# Designing a nanobody against an EthD domain

The target is an EthD domain-containing protein from Dothideomycetes. The site spans helices bearing both hydrophobic and charged side chains, with neighboring loops and strands.

Target sequence: MPVIYTVLYPKGSVFDADYYANKHMPMALDLLPESLLGYKVYSFPDDAPFAIQCDTEFVSDEAFAGWKDGEVGKKLLEDLKKFSTEAPVIMRRTQLASST

Starting nanobody: QVQLQESGGGSVQAGGSLRLSCVASGSKSSIEDLDWYRQAPGKQRELVAGISDDGDTDYGDFVKGRFTISRDNAKNTVYLQMDSLKPEDTAVYYCAAIFFSGANWIRFYWGHGTQVTVSS

The two are predicted to dock like this:
Amino acid sequence: MPVIYTVLYPKGSVFDADYYANKHMPMALDLLPESLLGYKVYSFPDDAPFAIQCDTEFVSDEAFAGWKDGEVGKKLLEDLKKFSTEAPVIMRRTQLASST
Amino acid sequence: QVQLQESGGGSVQAGGSLRLSCVASGSKSSIEDLDWYRQAPGKQRELVAGISDDGDTDYGDFVKGRFTISRDNAKNTVYLQMDSLKPEDTAVYYCAAIFFSGANWIRFYWGHGTQVTVSS
């Protein structure tokens, strides 16, 4: 069952949003071909409490945990410094309702 | 927990050189990455150079071979050799340490910064 992890970068932390969207996230997808199904990247107005939101879809919670604690996680951490001065907040998301 | 102390900043004429040092203390485990960032007035903080505990290096595009990062793991010290300095290199230079954490897989620690001023 696919799961969503929402990634939020604090206000003022992202100094290269183009790198994040065009280099970092494509690299994450390439490094996680069997676990990361896709992502969507959003930016916010300058006065918002966060700079960037990325919704990541993983095949399972176990697949997300494997990325976070493994060698790919270290590579993505090292790449993070090229666009952000702070670590993101990462939260598993459960849909409570929809008006579809 | 981790404290970072930068030194070696100052004023220099264009074309000159400076060597920055950063000493990390207070950590019980090895620091994964030690990095240099800079922030000029009115600009966002940006990566200058980084070095991992195994010696892999990375540089910001604007460096263009003018700066060299190095690390002494025994002293938990990172150095930034800055050559061919230009007035646009004028900024506060910050040392940063990045750790993996078991509960939080990323932590950033920052120094207080050291001023570098390059006059034309």
């Amino acid at each position: 069952m696919p799961v969503i992890y929402t990634v939020l970068y604090p206000k003022g932390s992202v100094f290269d949003a183009d790198y994040y969207a065009n280099k970092h996230m494509p690299m994450a997808l390439d490094l996680l071909p069997e676990s990361l199904l896709g992502y969507k990247v959003y930016s916010f107005p300058d006065d918002a409490p966060f700079a960037i939101q990325c919704d990541t879809e993983f095949v399972s919670d176990e697949a997300f945990a494997g990325w976070k604690d493994g060698e790919v996680g270290k590579k993505l951490l090292e790449d993070l410094k090229k666009f952000s001065t702070e670590a993101p907040v990462i939260m598993r998301r459960t849909q409570l309702a929809s008006s579809t | 927990q981790v404290q970072l102390q930068e030194s070696g900043g100052g004023s220099v004429q264009a074309g000159g050189s400076l060597r920055l040092s950063c000493v990390a203390s207070g950590s019980k485990s090895s620091i994964e990455d030690l990095d240099w960032y800079r922030q000029a007035p009115g600009k966002q903080r940006e990566l200058v150079a980084g070095i991992s505990d195994d010696g892999d290096t990375d540089y910001g595009d604007f460096v263009k071979g003018r700066f060299t990062i190095s690390r002494d793991n025994a002293k938990n010290t990172v150095y930034l050799q800055m050559d061919s300095l230009k007035p646009e290199d004028t900024a506060v230079y910050y040392c940063a340490a990045i750790f993996f954490s078991g509960a939080n897989w990323i932590r950033f620690y920052w120094g207080h910064g050291t001023q570098v001023t390059v006059s034309s």

All structures and binding outcomes here are computed, not measured. Numbering is sequential along each chain and follows no antibody scheme. Each variant mutates the incumbent, the best nanobody so far, and is compared with it.

## 1. What does D58N/F100V do in CDR2 and CDR3?

Result: Predicted binding is reduced, and no reliable pose emerges. The incumbent's D58 forms a salt bridge with target K82, while F100 rests on target G73 and L77. Asparagine lacks the charge and valine has less reach, so either could be responsible.

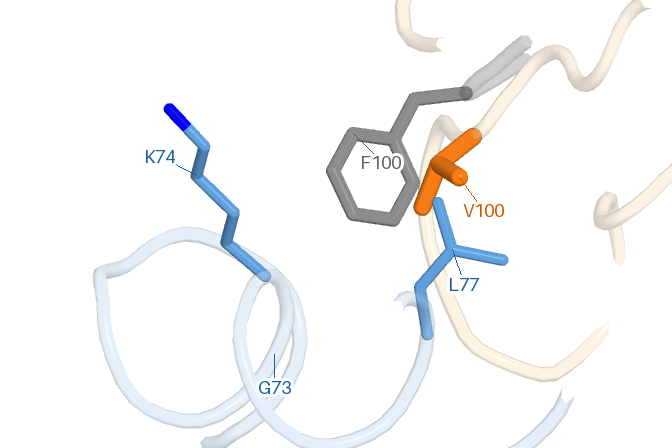
F100V near target G73, K74 and L77, with the old side chain gray, the new one orange and target residues blue. These views use one predicted model apiece and draw its polar contacts as dashes; the text goes by what most predictions agree on, which may be fewer bonds.

## 2. How does G50S/F108R fare in CDR2 and CDR3?

Result: The pair is computed to be unfavorable, with uncertain placement. G50 only grazes target K81, whereas F108 lies across target L80, T85, E86 and A87. Arginine may fit that patch poorly, or serine may crowd the lysine.

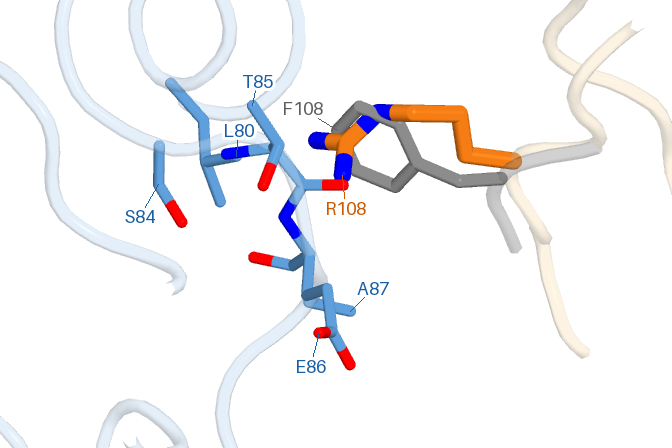
F108R, with the variant overlaid on the earlier pose, near target L80 and S84 to A87.

## 3. What follows from I51S/D58R in CDR2?

Result: These mutations are expected to hurt, and the pose is doubtful. Arginine replaces the acidic partner of target K82 with a like charge. I51 hardly reaches target K81, but serine could weaken the nanobody's own core.

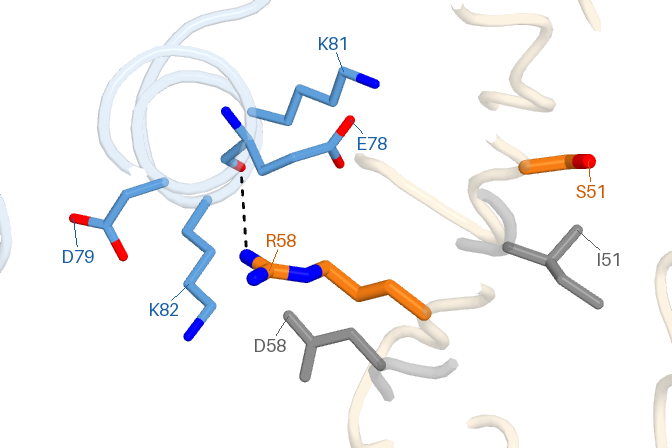
I51S/D58R near target E78, D79, K81 and K82.

## 4. What does F100P/F108G do in CDR3?

Result: Predicted binding is reduced, without a dependable pose. The rings covering target L77 and L80 both disappear. Proline's rigidity and glycine's flexibility could also reshape the loop.

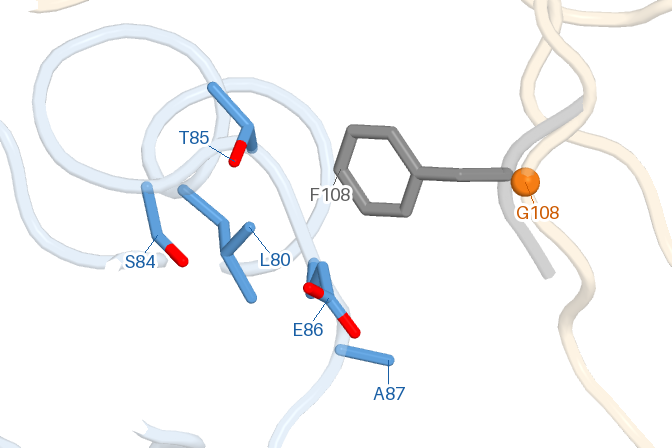
F108G, with the variant overlaid on the earlier pose, near target L80 and S84 to A87.

## 5. How does D35Y fare in CDR1?

Result: D35Y is computed to be unfavorable, leaving the pose unresolved. D35 sits against target K81 and pairs with its charge. Bulky, neutral tyrosine cannot make that salt bridge, which probably explains the loss.

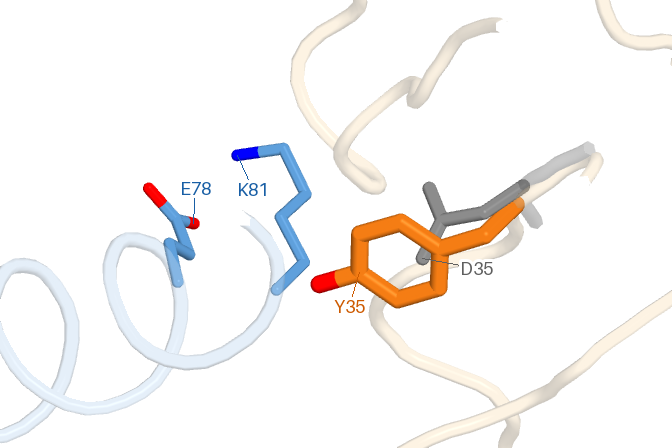
D35Y near target E78 and K81.

## 6. What follows from G102A/F108I in CDR3?

Result: The combination is expected to hurt, and placement is unreliable. G102 just brushes target K68, and alanine may restrict the loop. Isoleucine stays hydrophobic but may not match the flat ring's fit from target L80 to A87.

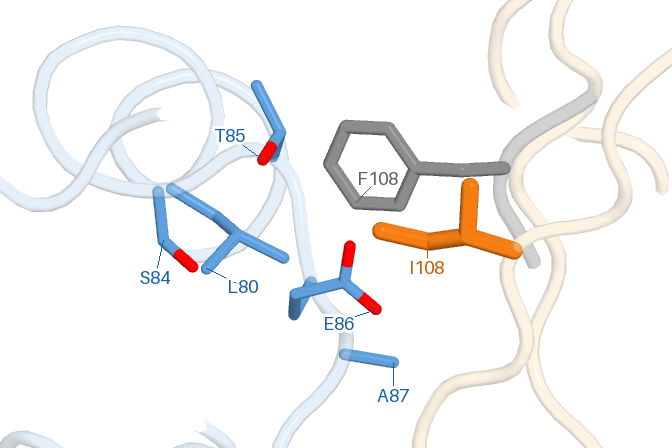
F108I near target L80 and S84 to A87.

## 7. What does I106T do in CDR3?

Result: Predicted binding is reduced, with no trustworthy pose. I106 nestles against target L77, A87 and P88. Threonine is smaller and polar, suggesting that this patch prefers hydrophobic bulk. The starting design remains the incumbent.

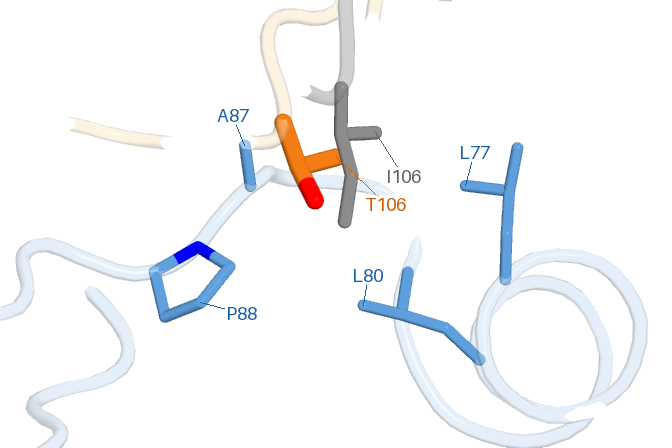
I106T near target L77, L80, A87 and P88.

## 8. How does W105T fare in CDR3?

Result: W105T is computed to be favorable and becomes the incumbent. W105 only skims target I90, T105 makes no lasting contact, and framework Y37 leaves target T85. These contacts do not explain the gain, though shedding bulk may let the loop settle differently.

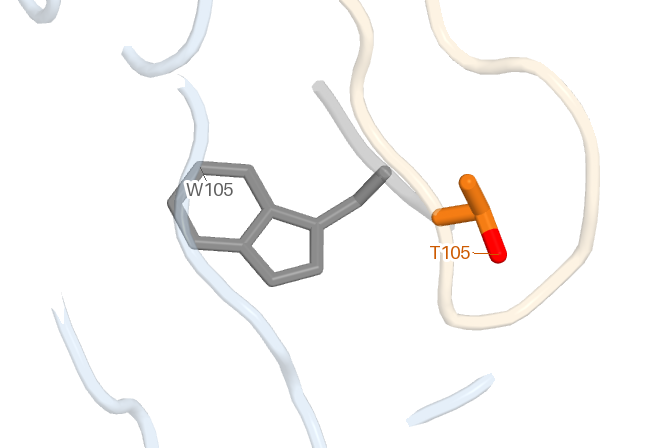
W105T, with the old binder overlaid on the new pose and no target residue close enough to draw.

## 9. What follows from F100V/F108K in CDR3?

Result: Predicted binding is improved, and both mutations are kept. F100 now touches target W67, K68 and L77, of which valine retains only L77. K108 trades the ring's broad coverage for contact with target T85 and a hydrogen bond to its backbone.

Nanobody Y37 regains target T85 and S52 hydrogen-bonds to target E78, although D35 loses its salt bridge and I106 leaves target L80. Earlier variants with valine at 100 or a positive charge at 108 lost, so the accompanying mutations, including W105T, may matter.

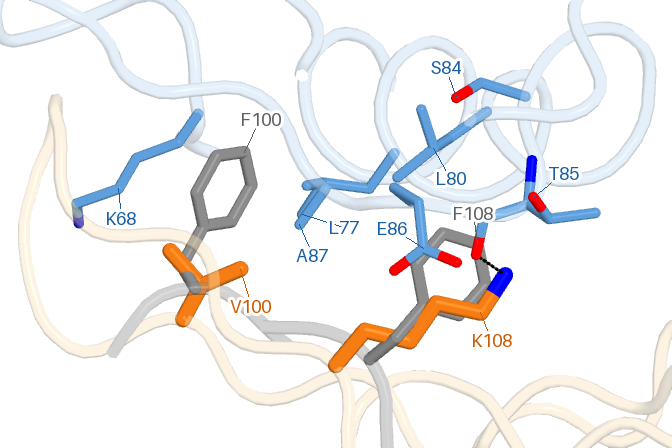
F100V/F108K near target K68, L77, L80 and S84 to A87.

## 10. What does I98L/N104I do in CDR3?

Result: The pair is expected to help and is carried forward. L98 settles against target L80, which I98 by now only grazes. I104 keeps asparagine's contacts with target F64 and I90 and adds Y5, plausibly suiting this largely nonpolar patch better. Nanobody I106 shifts from target L77 toward I90, and D35 recovers its salt bridge with target K81. Neither mutation can be credited alone.

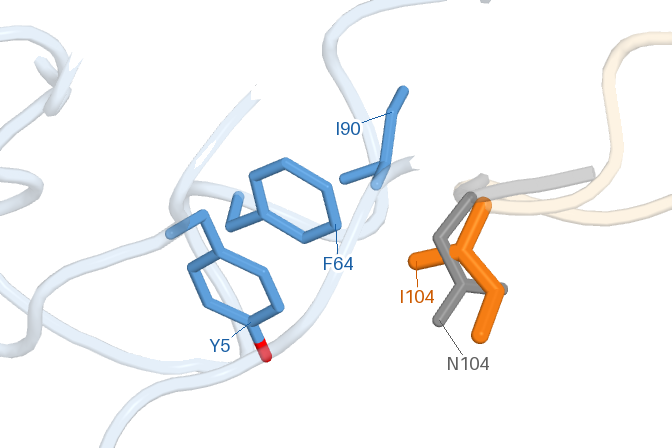
N104I near target Y5, F64 and I90.

## 11. How does D56Y fare in CDR2?

Result: Predicted binding is essentially unchanged, so the incumbent stays. Tyrosine removes a negative charge near target E78 but scarcely touches that residue. Neither this relief nor a new hydrogen bond from framework W110 to target E86 brings a clear benefit.

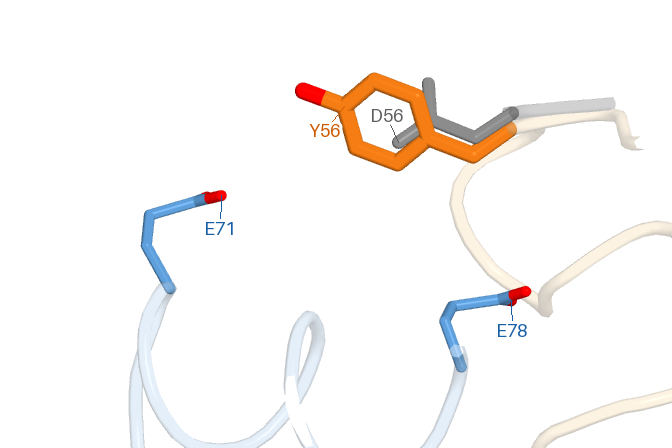
D56Y near target E71 and E78.

## 12. What follows from E32F/D33S in CDR1?

Result: This variant is computed to be favorable and takes over as incumbent. E32 touches target L77 and forms a salt bridge with K74, whereas F32 spreads across target K74, L77 and E78. S33 gives up a salt bridge with target K81 but removes a like charge near E78.

Nanobody D56 now pairs with target K74 and W110 hydrogen-bonds to target E86, while S52 loses its hold on target E78. Broader packing and less repulsion may together outweigh the losses.

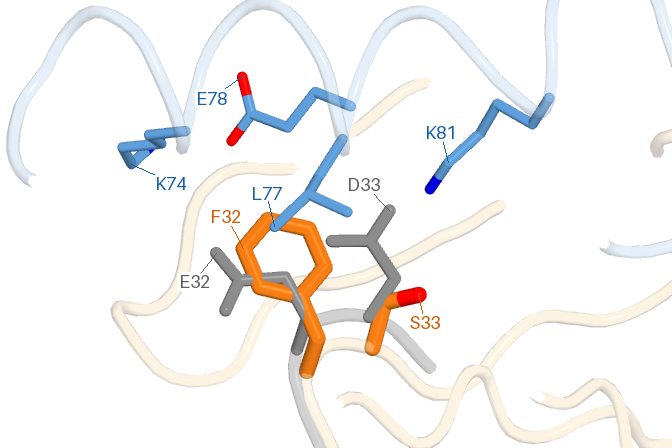
E32F/D33S near target K74, L77, E78 and K81.

## 13. What does D54A/V100Y do in CDR2 and CDR3?

Result: Predicted binding is sharply reduced. Alanine removes repulsion with target E78 but also D54's salt bridge to target K74, and D56 loses its bridge too. Y100 adds target K68 to L77, yet nanobody A103 stops packing against target F64 and A65. Lost charge pairing, a displaced loop or both may be responsible.

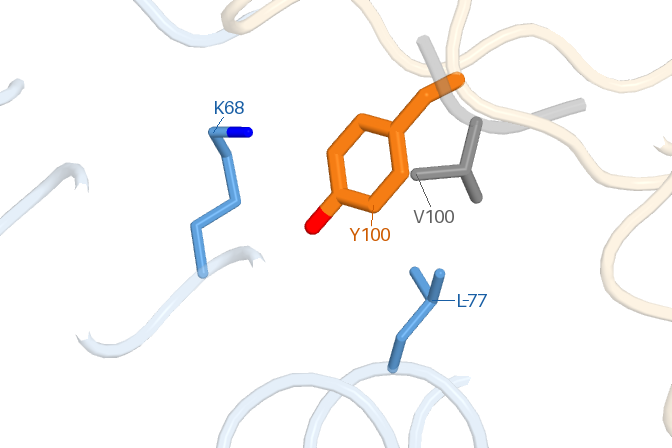
V100Y near target K68 and L77.

## 14. How does F32R/A103F fare in CDR1 and CDR3?

Result: These mutations are expected to hurt considerably. R32 keeps target L77 but loses K74 and E78, and brings a like charge near target K68. F103 preserves alanine's contacts with target F64 and A65 and its backbone hydrogen bond to W67, adding K68. However, nanobody D56 and W110 lose their links to target K74 and E86, respectively. Repulsion is a plausible cause, though the added bulk may contribute.

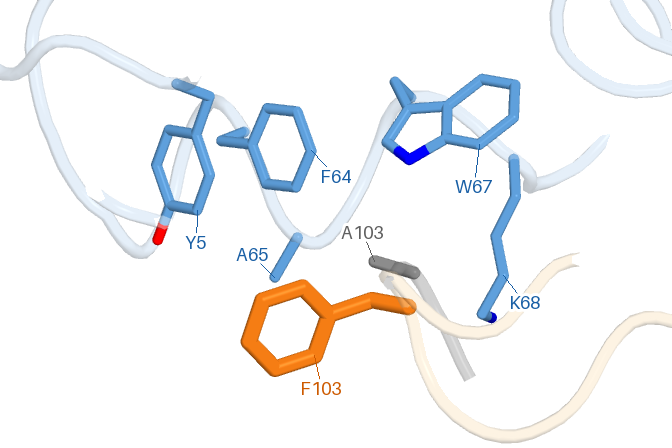
A103F near target Y5, F64, A65, W67 and K68.

## 15. What follows from F99W in CDR3?

Result: The mutation is computed to be about neutral and is not kept. Neither ring makes sustained contact with the target, so the larger one apparently has little to add.

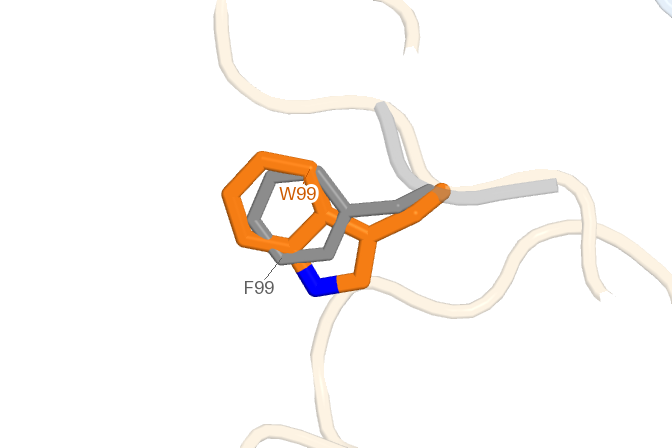
F99W, with no target residue close enough to draw.

## 16. What does S52D/R107K do in CDR2 and CDR3?

Result: Predicted binding is about unchanged, and the incumbent stands. S52 merely grazes target K74 and E78. Aspartate pairs with the lysine but sits near the glutamate, so attraction and repulsion may cancel, even though nanobody D54 no longer lies near that glutamate. K107, like arginine, only brushes target A87.

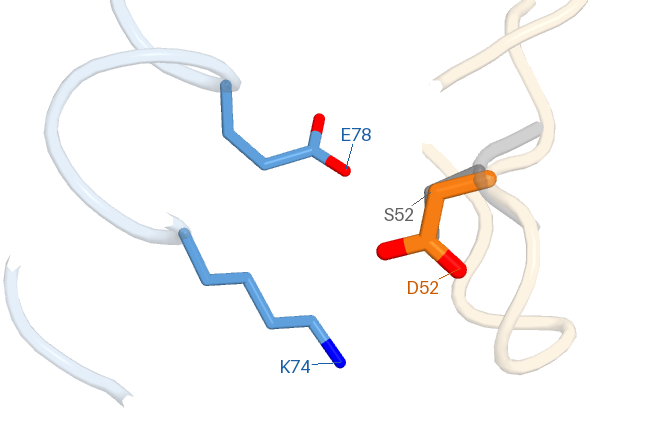
S52D near target K74 and E78.

## What the predictions favor

The best design is variant 12, which carries E32F/D33S/I98L/F100V/N104I/W105T/F108K. Its predicted binding is greatly improved over the start, and its modelled interface is confident.

Final nanobody: QVQLQESGGGSVQAGGSLRLSCVASGSKSSIFSLDWYRQAPGKQRELVAGISDDGDTDYGDFVKGRFTISRDNAKNTVYLQMDSLKPEDTAVYYCAALFVSGAITIRKYWGHGTQVTVSS

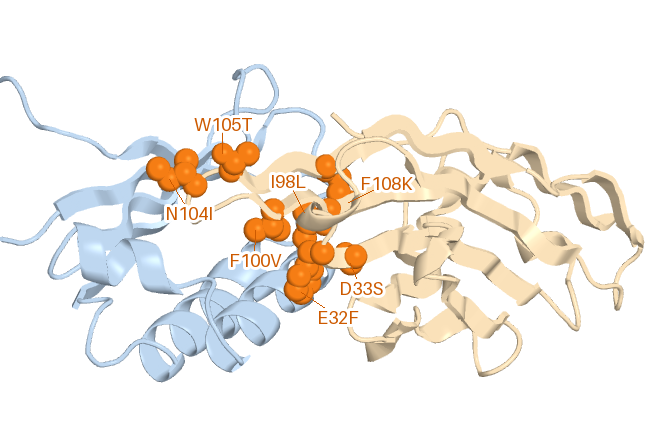
The whole final complex, with the target pale blue, the binder pale orange and side chains that differ from the start as orange spheres.

The predictions favor hydrophobic coverage of the site. Nanobody F32 and V100 meet target L77, L98 meets target L80, and A103 meets target F64 and A65. I104 and I106 cover the patch formed by target Y5, F64, W67, A87, P88 and I90.

Acidic side chains suit the target's lysines, with nanobody D35 facing K81 and D54 and D56 facing K74, although target E78 nearby may limit the value of more negative charge. At the target's loop, nanobody K108 hydrogen-bonds to the T85 backbone, framework Y37 and W110 rest against T85, and W110 hydrogen-bonds to E86.

Single mutations argue against tyrosine at nanobody position 35, threonine at 106 and tryptophan at 105. Paired mutations suggest, less firmly, avoiding a positive charge at 32, the loss of aspartate at 54 or 58, and large aromatics at 100 or 103 in the final design.